# Side-chain preferences in a minibinder against an *Acinetobacter* DUF4325 protein

The starting design was an 85-residue minibinder that lay with its third and fourth helices against a largely helical surface of its target, a DUF4325 domain-containing protein from *Acinetobacter*.

Target sequence: MIKVFSLPYGDLASRTLAVPFRQMLETAFIEDKSSIIELDLKAVQSISESYADELFGILVKEFGVETVLDRMKIINADDYVLESIASVIDRRATNFC

Starting binder sequence: HASLEDIRKNLEEAAELLKKGELSDEFFDKIVKDMRDFAKRKGYEGALYIVYFGRAYWKKSKKSHKIGLIFLIFAFNVILYKENN

The two are predicted to dock like this:
């Protein structure tokens, strides 16, 4: 089963605003362990390190880098945004493993 | 020039070989090279960055080989999406 989520428009800078999205993704990871989560970043113009860490970094800490990258598919993201996300995932993966 | 379908097939084979403990440095490096060449020709900078993480994990230790391959699969999915749009 594929579950689709979209991040909001604009410059995502507030760690606090990332928390509800992370909680939604956590629920999706837990509810169906075989589901694929498609995360649409079409509307995202930029993402701060703190927002990316709260949303993706904490998920990596909780579920592990293998689970997050196997089940979560990031689509429509600009290269700069992808670089920020990859850097955060790497940081949490090395600290966890 | 390797096609996206060639790269996909090689990533699938690499995943099976890794489960068996039989994924060689040479085959992993071939996939890395093919993905780098493809992404460079297309200007897919984000994917190139992700491929560098994959190779770095591979070279770091055998314990991190699986993470290395997972990053390559991540980069491949980015490339595939860009090609289909």
């Amino acid at each position: 089963m594929i579950k689709v989520f979209s991040l909001p428009y604009g410059d995502l800078a507030s760690r606090t605003l990332a928390v509800p999205f992370r909680q939604m993704l956590e629920t999706a990871f837990i509810e169906d362990k075989s589901s694929i989560i498609e995360l649409d970043l079409k509307a995202v113009q930029s993402i701060s390190e703190s927002y990316a860490d709260e949303l993706f970094g904490i998920l990596v800490k909780e579920f592990g880098v293998e689970t997050v990258l196997d089940r979560m598919k990031i689509i429509n993201a600009d290269d700069y945004v992808l670089e920020s996300i990859a850097s955060v995932i790497d940081r949490r993966a090395t600290n966890f493993c | 020039h390797a096609s996206l379908e060639d790269i996909r097939k090689n990533l699938e084979e690499a995943a099976e070989l890794l489960k068996k403990g039989e994924l060689s440095d040479e085959f992993f490096d071939k996939i890395v090279k093919d993905m780098r060449d493809f992404a460079k020709r297309k200007g897919y900078e984000g994917a190139l960055y992700i491929v560098y993480f994959g190779r770095a994990y591979w070279k770091k230790s055998k314990k991190s080989h699986k993470i290395g391959l997972i990053f390559l699969i991540f980069a491949f999915n980015v490339i595939l999406y860009k090609e289909n749009n």

On binder helix 3, the backbones of Glu45 and Gly46 hydrogen-bonded to target Asp79, while Tyr49, Phe53 and Tyr57 followed the target helix from Glu83 to Thr94. On helix 4, Ile67, Ile70, Phe71, Phe74 and Val78 covered a hydrophobic patch formed by target Val65, Leu69, Ile74 and Leu82. Binder Tyr81 met target Ile75 and Asn76, and salt bridges joined binder Lys66 and Lys82 to target Glu66 and Asp79, respectively.

All structures and effects described here were computed, and none was measured experimentally. Each variant was made from, and compared with, the best design up to that point, termed the working design.

## Helix 3 and the preceding loop

Variant Tyr44→Lys was predicted to be strongly affinity-lowering. The tyrosine, in a binder loop, had only grazed target Asp79, and a lysine might have seemed a suitable partner for that carboxylate. The variant, however, could not be placed reliably on the target. So marginal a contact did not explain so large an effect, and Tyr44 was retained.

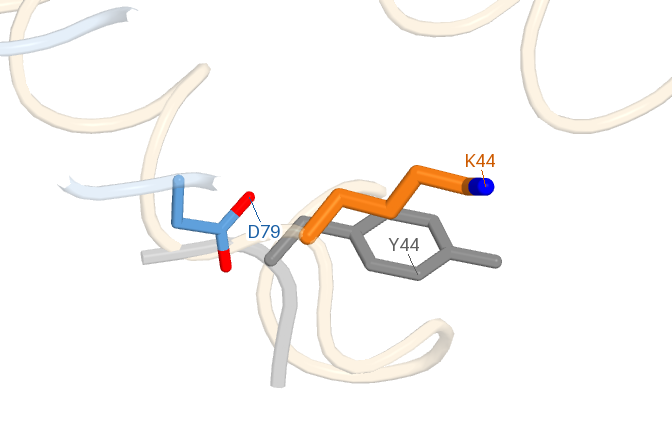
Binder Tyr44→Lys beside target Asp79, with the old side chain in gray, the new one in orange and the target residue in blue. Only one of the repeated predictions is pictured each time, with dashes for its possible hydrogen bonds; the text goes by what most predictions agree on, which may be fewer bonds.

The binder was next modified through Phe53→Ile, and its predicted affinity rose sharply. On helix 3, the phenylalanine had rested against target Ala86, Ser87 and Asp90, and isoleucine kept the contacts with Ala86 and Asp90. Binder Ile50 now reached target Leu82 and Ala86, and binder Phe71 replaced Ile67 against target Val65. Hydrogen bonds were lost from the binder's Glu45 backbone to target Asp79 and from binder Tyr49 to target Ser87. The smaller side chain may have let the hydrophobic surfaces settle together, outweighing those losses. This variant became the working design.

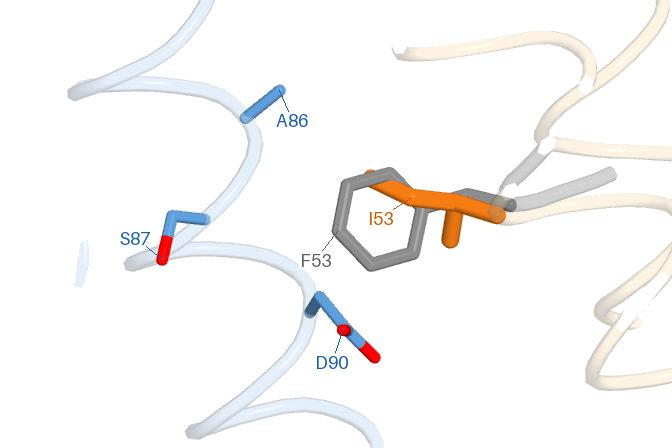
Binder Phe53→Ile with target Ala86, Ser87 and Asp90.

## Helix 4 and the surface around target Leu69

The Phe74→Tyr variant was predicted to bind far less tightly than the working design. Binder Phe74 had lain against target Leu69 and Leu82, whereas the tyrosine variant had no dependable binding arrangement. The added hydroxyl would probably have been buried among nonpolar side chains, giving up water without gaining a hydrogen-bond partner. The substitution was set aside.

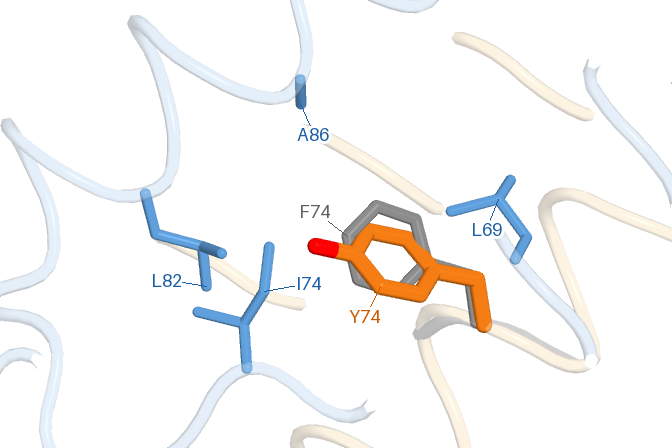
Binder Phe74→Tyr, laid onto the earlier design's pose, with target Leu69, Ile74, Leu82 and Ala86.

Ile70→Lys was expected to improve binding. Lysine preserved the isoleucine's contacts with target Glu66 and Leu69 and extended to target Asp70, with which it formed a salt bridge. Elsewhere, binder Ile67 regained target Val65, and binder Phe74 lost target Leu82. Lysine plausibly suited this border between nonpolar and acidic surface because its methylene groups could cover the leucine while its amine reached the carboxylate. Lys70 was carried forward alongside Ile53.

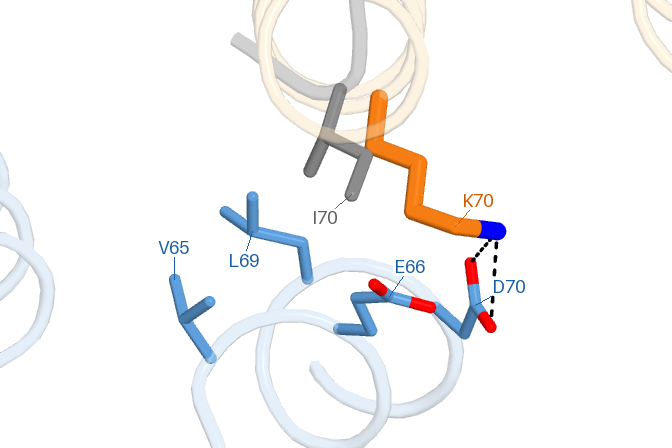
Binder Ile70→Lys with target Val65, Glu66, Leu69 and Asp70.

Modeling suggested that, upon Phe74→Leu, the binder lost much of its affinity. In the working design, the ring now contacted target Leu69 and Ile74. Leucine scarcely reached Leu69, and binder Ile50 also parted from target Leu82. Hydrophobicity alone thus appeared insufficient without the reach and breadth of the ring, and phenylalanine was kept.

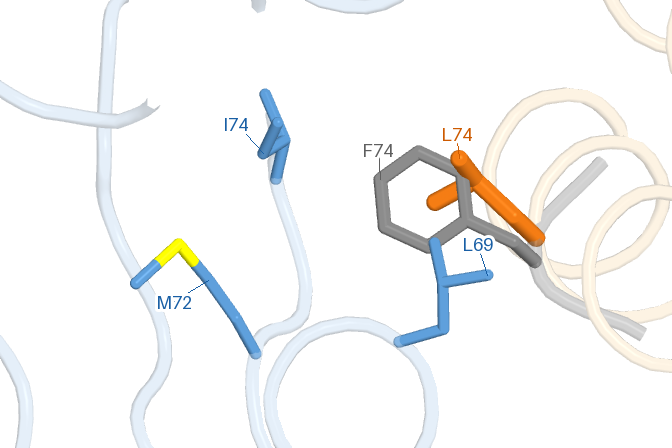
Binder Phe74→Leu with target Leu69, Met72 and Ile74.

Variant Phe71→Tyr was computed to be strongly affinity-lowering. Binder Phe71 had spanned target Leu69 and Ile89, but tyrosine held only Leu69. In addition, binder Tyr57 lost its hydrogen bond to the backbone of target Asp90, and binder Glu45 came close to the like-charged target Glu83. Accommodating a hydroxyl at this nonpolar site may have disturbed the seating of helix 3 as well. The working design was unchanged.

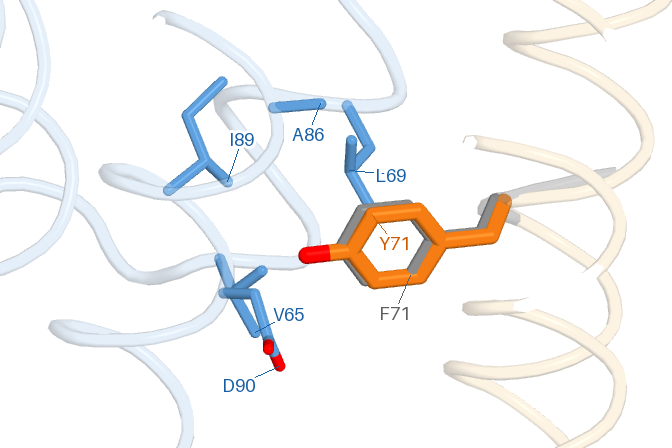
Binder Phe71→Tyr with target Val65, Leu69, Ala86, Ile89 and Asp90.

When the binder was altered through Phe74→Arg, its modeled affinity fell steeply. Arginine still touched target Leu69 but left target Ile74, forming a salt bridge with target Asp70 and a hydrogen bond to the backbone of target Glu66. The binder as a whole sat differently. These polar interactions apparently could not compensate for removing the phenyl ring from the hydrophobic patch, and the variant was dropped.

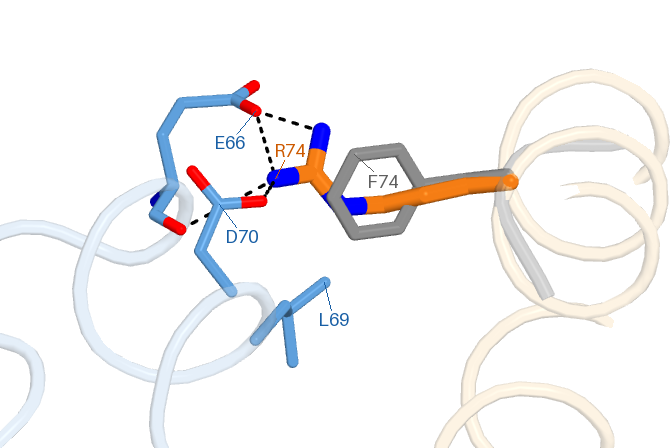
Binder Phe74→Arg, with the old binder laid onto the new pose, beside target Glu66, Leu69 and Asp70.

Lys70→Asn was expected to weaken binding greatly. The shorter, neutral asparagine retained target Leu69 but gave up target Glu66 and Asp70, including the salt bridge. Binder Glu45 and Ile50 also lost contact with target Asp79 and Leu82, respectively. The result supported the inference that length and positive charge were useful here, although it did not separate the two. Lys70 stayed.

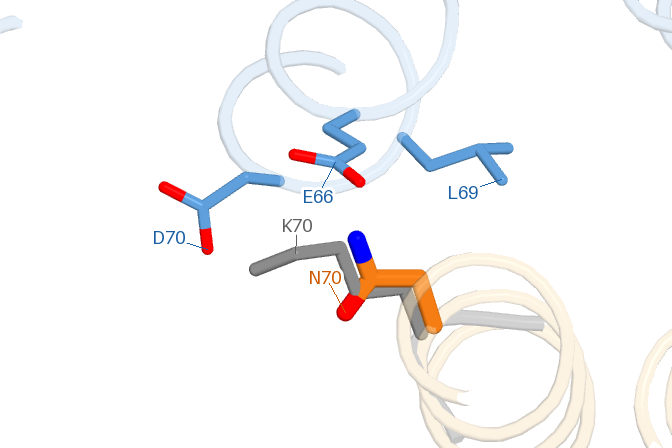
Binder Lys70→Asn with target Glu66, Leu69 and Asp70.

## Positions facing the target helix from Leu82 to Thr94

Modeling indicated that Ile50→Glu cost the binder much of its affinity. On helix 3, the isoleucine had nestled against target Leu82 and Ala86, and with glutamate no credible complex was obtained. A carboxylate is costly to bury against such residues, and the acidic side chains nearby on the target may have added repulsion. Isoleucine was retained.

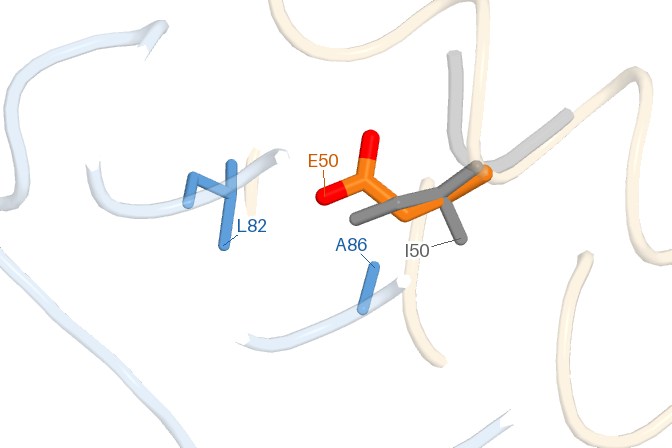
Binder Ile50→Glu, laid onto the earlier design's pose, with target Leu82 and Ala86.

Variant Lys60→Arg was predicted to be essentially affinity-preserving. Both side chains, farther along binder helix 3, only brushed target Thr94. Exchanging one long cation for another at the rim presumably changed little, and the working design kept its lysine.

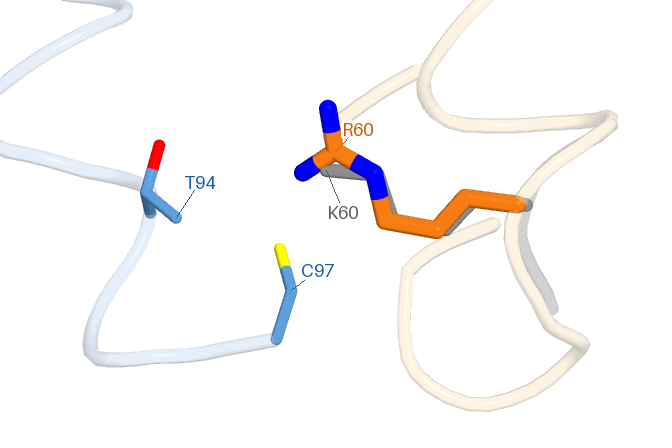
Binder Lys60→Arg with target Thr94 and Cys97.

With the binder modified through Phe71→Ile, its computed affinity dropped markedly. The phenylalanine on helix 4 had bridged target Leu69 and Ile89, whereas the isoleucine variant could not be positioned with confidence. Although nonpolar, a short β-branched side chain was probably unable to fill the same space. It was not adopted.

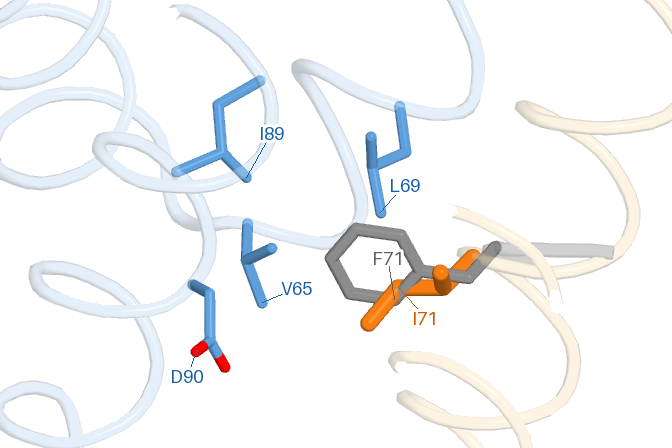
Binder Phe71→Ile with target Val65, Leu69, Ile89 and Asp90.

The Tyr49→Lys variant was expected to bind much less tightly than the working design. The tyrosine on helix 3 had stretched across target Glu83, Ala86 and Ser87. Lysine contacted only Glu83 and, despite its complementary charge, made no salt bridge. Broad coverage by the ring seemed to matter more than charge at this site, and Tyr49 remained.

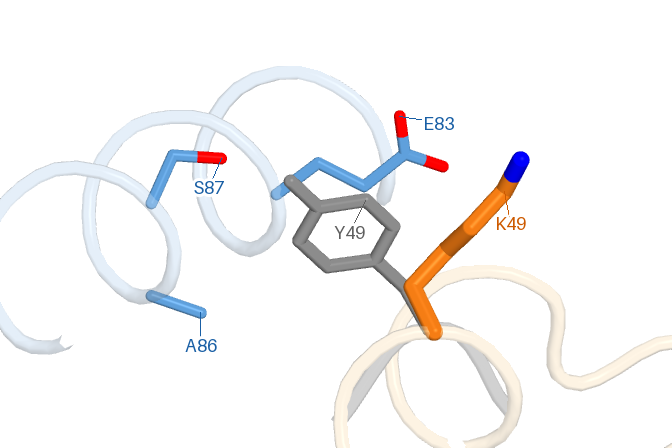
Binder Tyr49→Lys with target Glu83, Ala86 and Ser87.

Phe71→Ser was predicted to weaken binding severely. Without the ring that had engaged target Leu69 and Ile89, no well-defined complex emerged, and the variant was discarded. A small, polar serine would probably have left that hydrophobic surface uncovered. Together with the tyrosine and isoleucine variants, this suggested a site selective for both shape and nonpolar character.

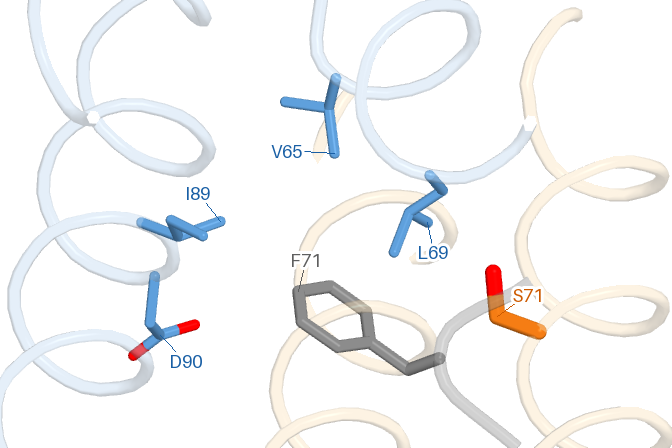
Binder Phe71→Ser with target Val65, Leu69, Ile89 and Asp90.

## The C-terminal part of helix 4

Modeling suggested that, upon Val78→Ile, the binder gained affinity. Both residues leaned on target Leu82, and the only change noted elsewhere was the loss of the hydrogen bond from binder Tyr81 to target Asn76. The contacts therefore did not explain the gain, though the extra carbon may have filled the space more closely. Ile78 entered the working design.

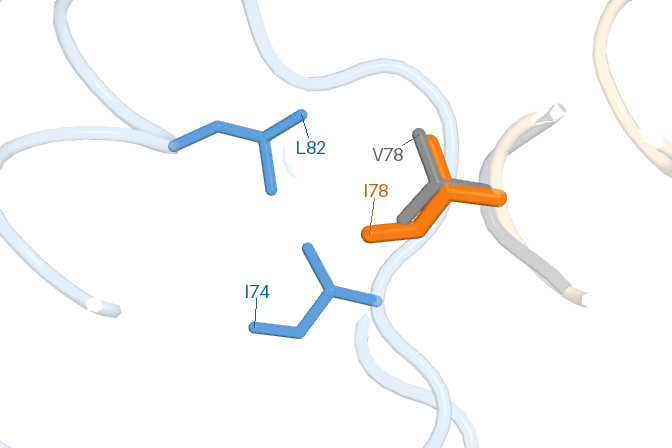
Binder Val78→Ile with target Ile74 and Leu82.

Variant Tyr81→Lys was computed to be affinity-lowering. The tyrosine had lain over target Ile75, in a strand, and Asn76, in the adjoining loop. Lysine kept only Ile75. A new hydrogen bond from binder Asn85 to target Asn76 apparently did not make up for the missing ring, and the substitution was not kept.

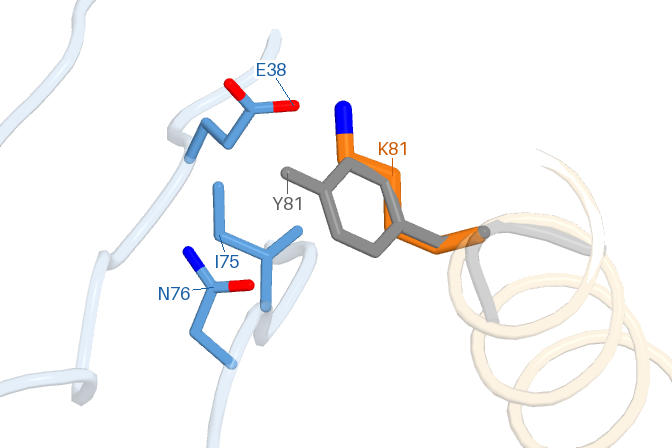
Binder Tyr81→Lys with target Glu38, Ile75 and Asn76.

The binder was also modified through Tyr81→Arg, and its predicted affinity fell. Arginine likewise retained target Ile75 and lost target Asn76, while forming a salt bridge with target Glu38. An ion pair at the edge of the interface was probably worth less than the aromatic contact it replaced, and tyrosine was retained.

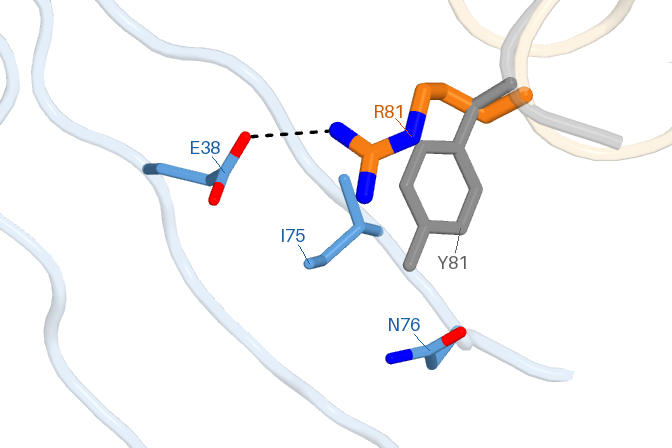
Binder Tyr81→Arg with target Glu38, Ile75 and Asn76.

## The interface as a whole

The best design overall carried Phe53→Ile + Ile70→Lys + Val78→Ile. It was predicted to bind far better than the starting design, through a confidently modeled interface.

Final binder sequence: HASLEDIRKNLEEAAELLKKGELSDEFFDKIVKDMRDFAKRKGYEGALYIVYIGRAYWKKSKKSHKIGLKFLIFAFNIILYKENN

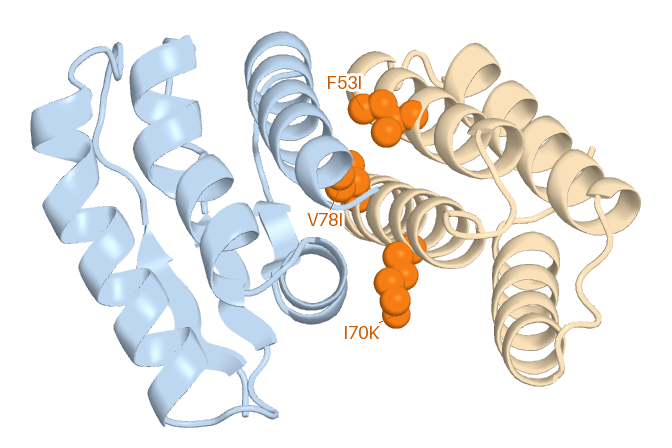
The whole final complex, with the target in pale blue, the binder in pale orange and the side chains that differ from the start as orange spheres.

The predictions favored a hydrophobic center of closely specified shape. Phenylalanine was preferred at binder positions 71 and 74, around target Leu69, over every smaller or more polar replacement tried. Isoleucine suited binder positions 50, 53 and 78, facing target Leu82 and Ala86, with less bulk than phenylalanine favored at 53 and more than valine at 78.

Around that center, the models favored tyrosine at binder positions 49 and 81, and at 70 a lysine able to reach target Asp70. Binder Tyr44 was preferred to lysine for reasons that remained unclear, while position 60 accepted either lysine or arginine. Binder Glu45, Gly46, Tyr57, Lys66 and Ile67 also contacted the target but were not varied. On these predictions, a binder should avoid placing charges or hydroxyls in the hydrophobic center, shrinking either central phenylalanine, or trading a contacting aromatic ring for a cation merely because an acidic target residue lies nearby.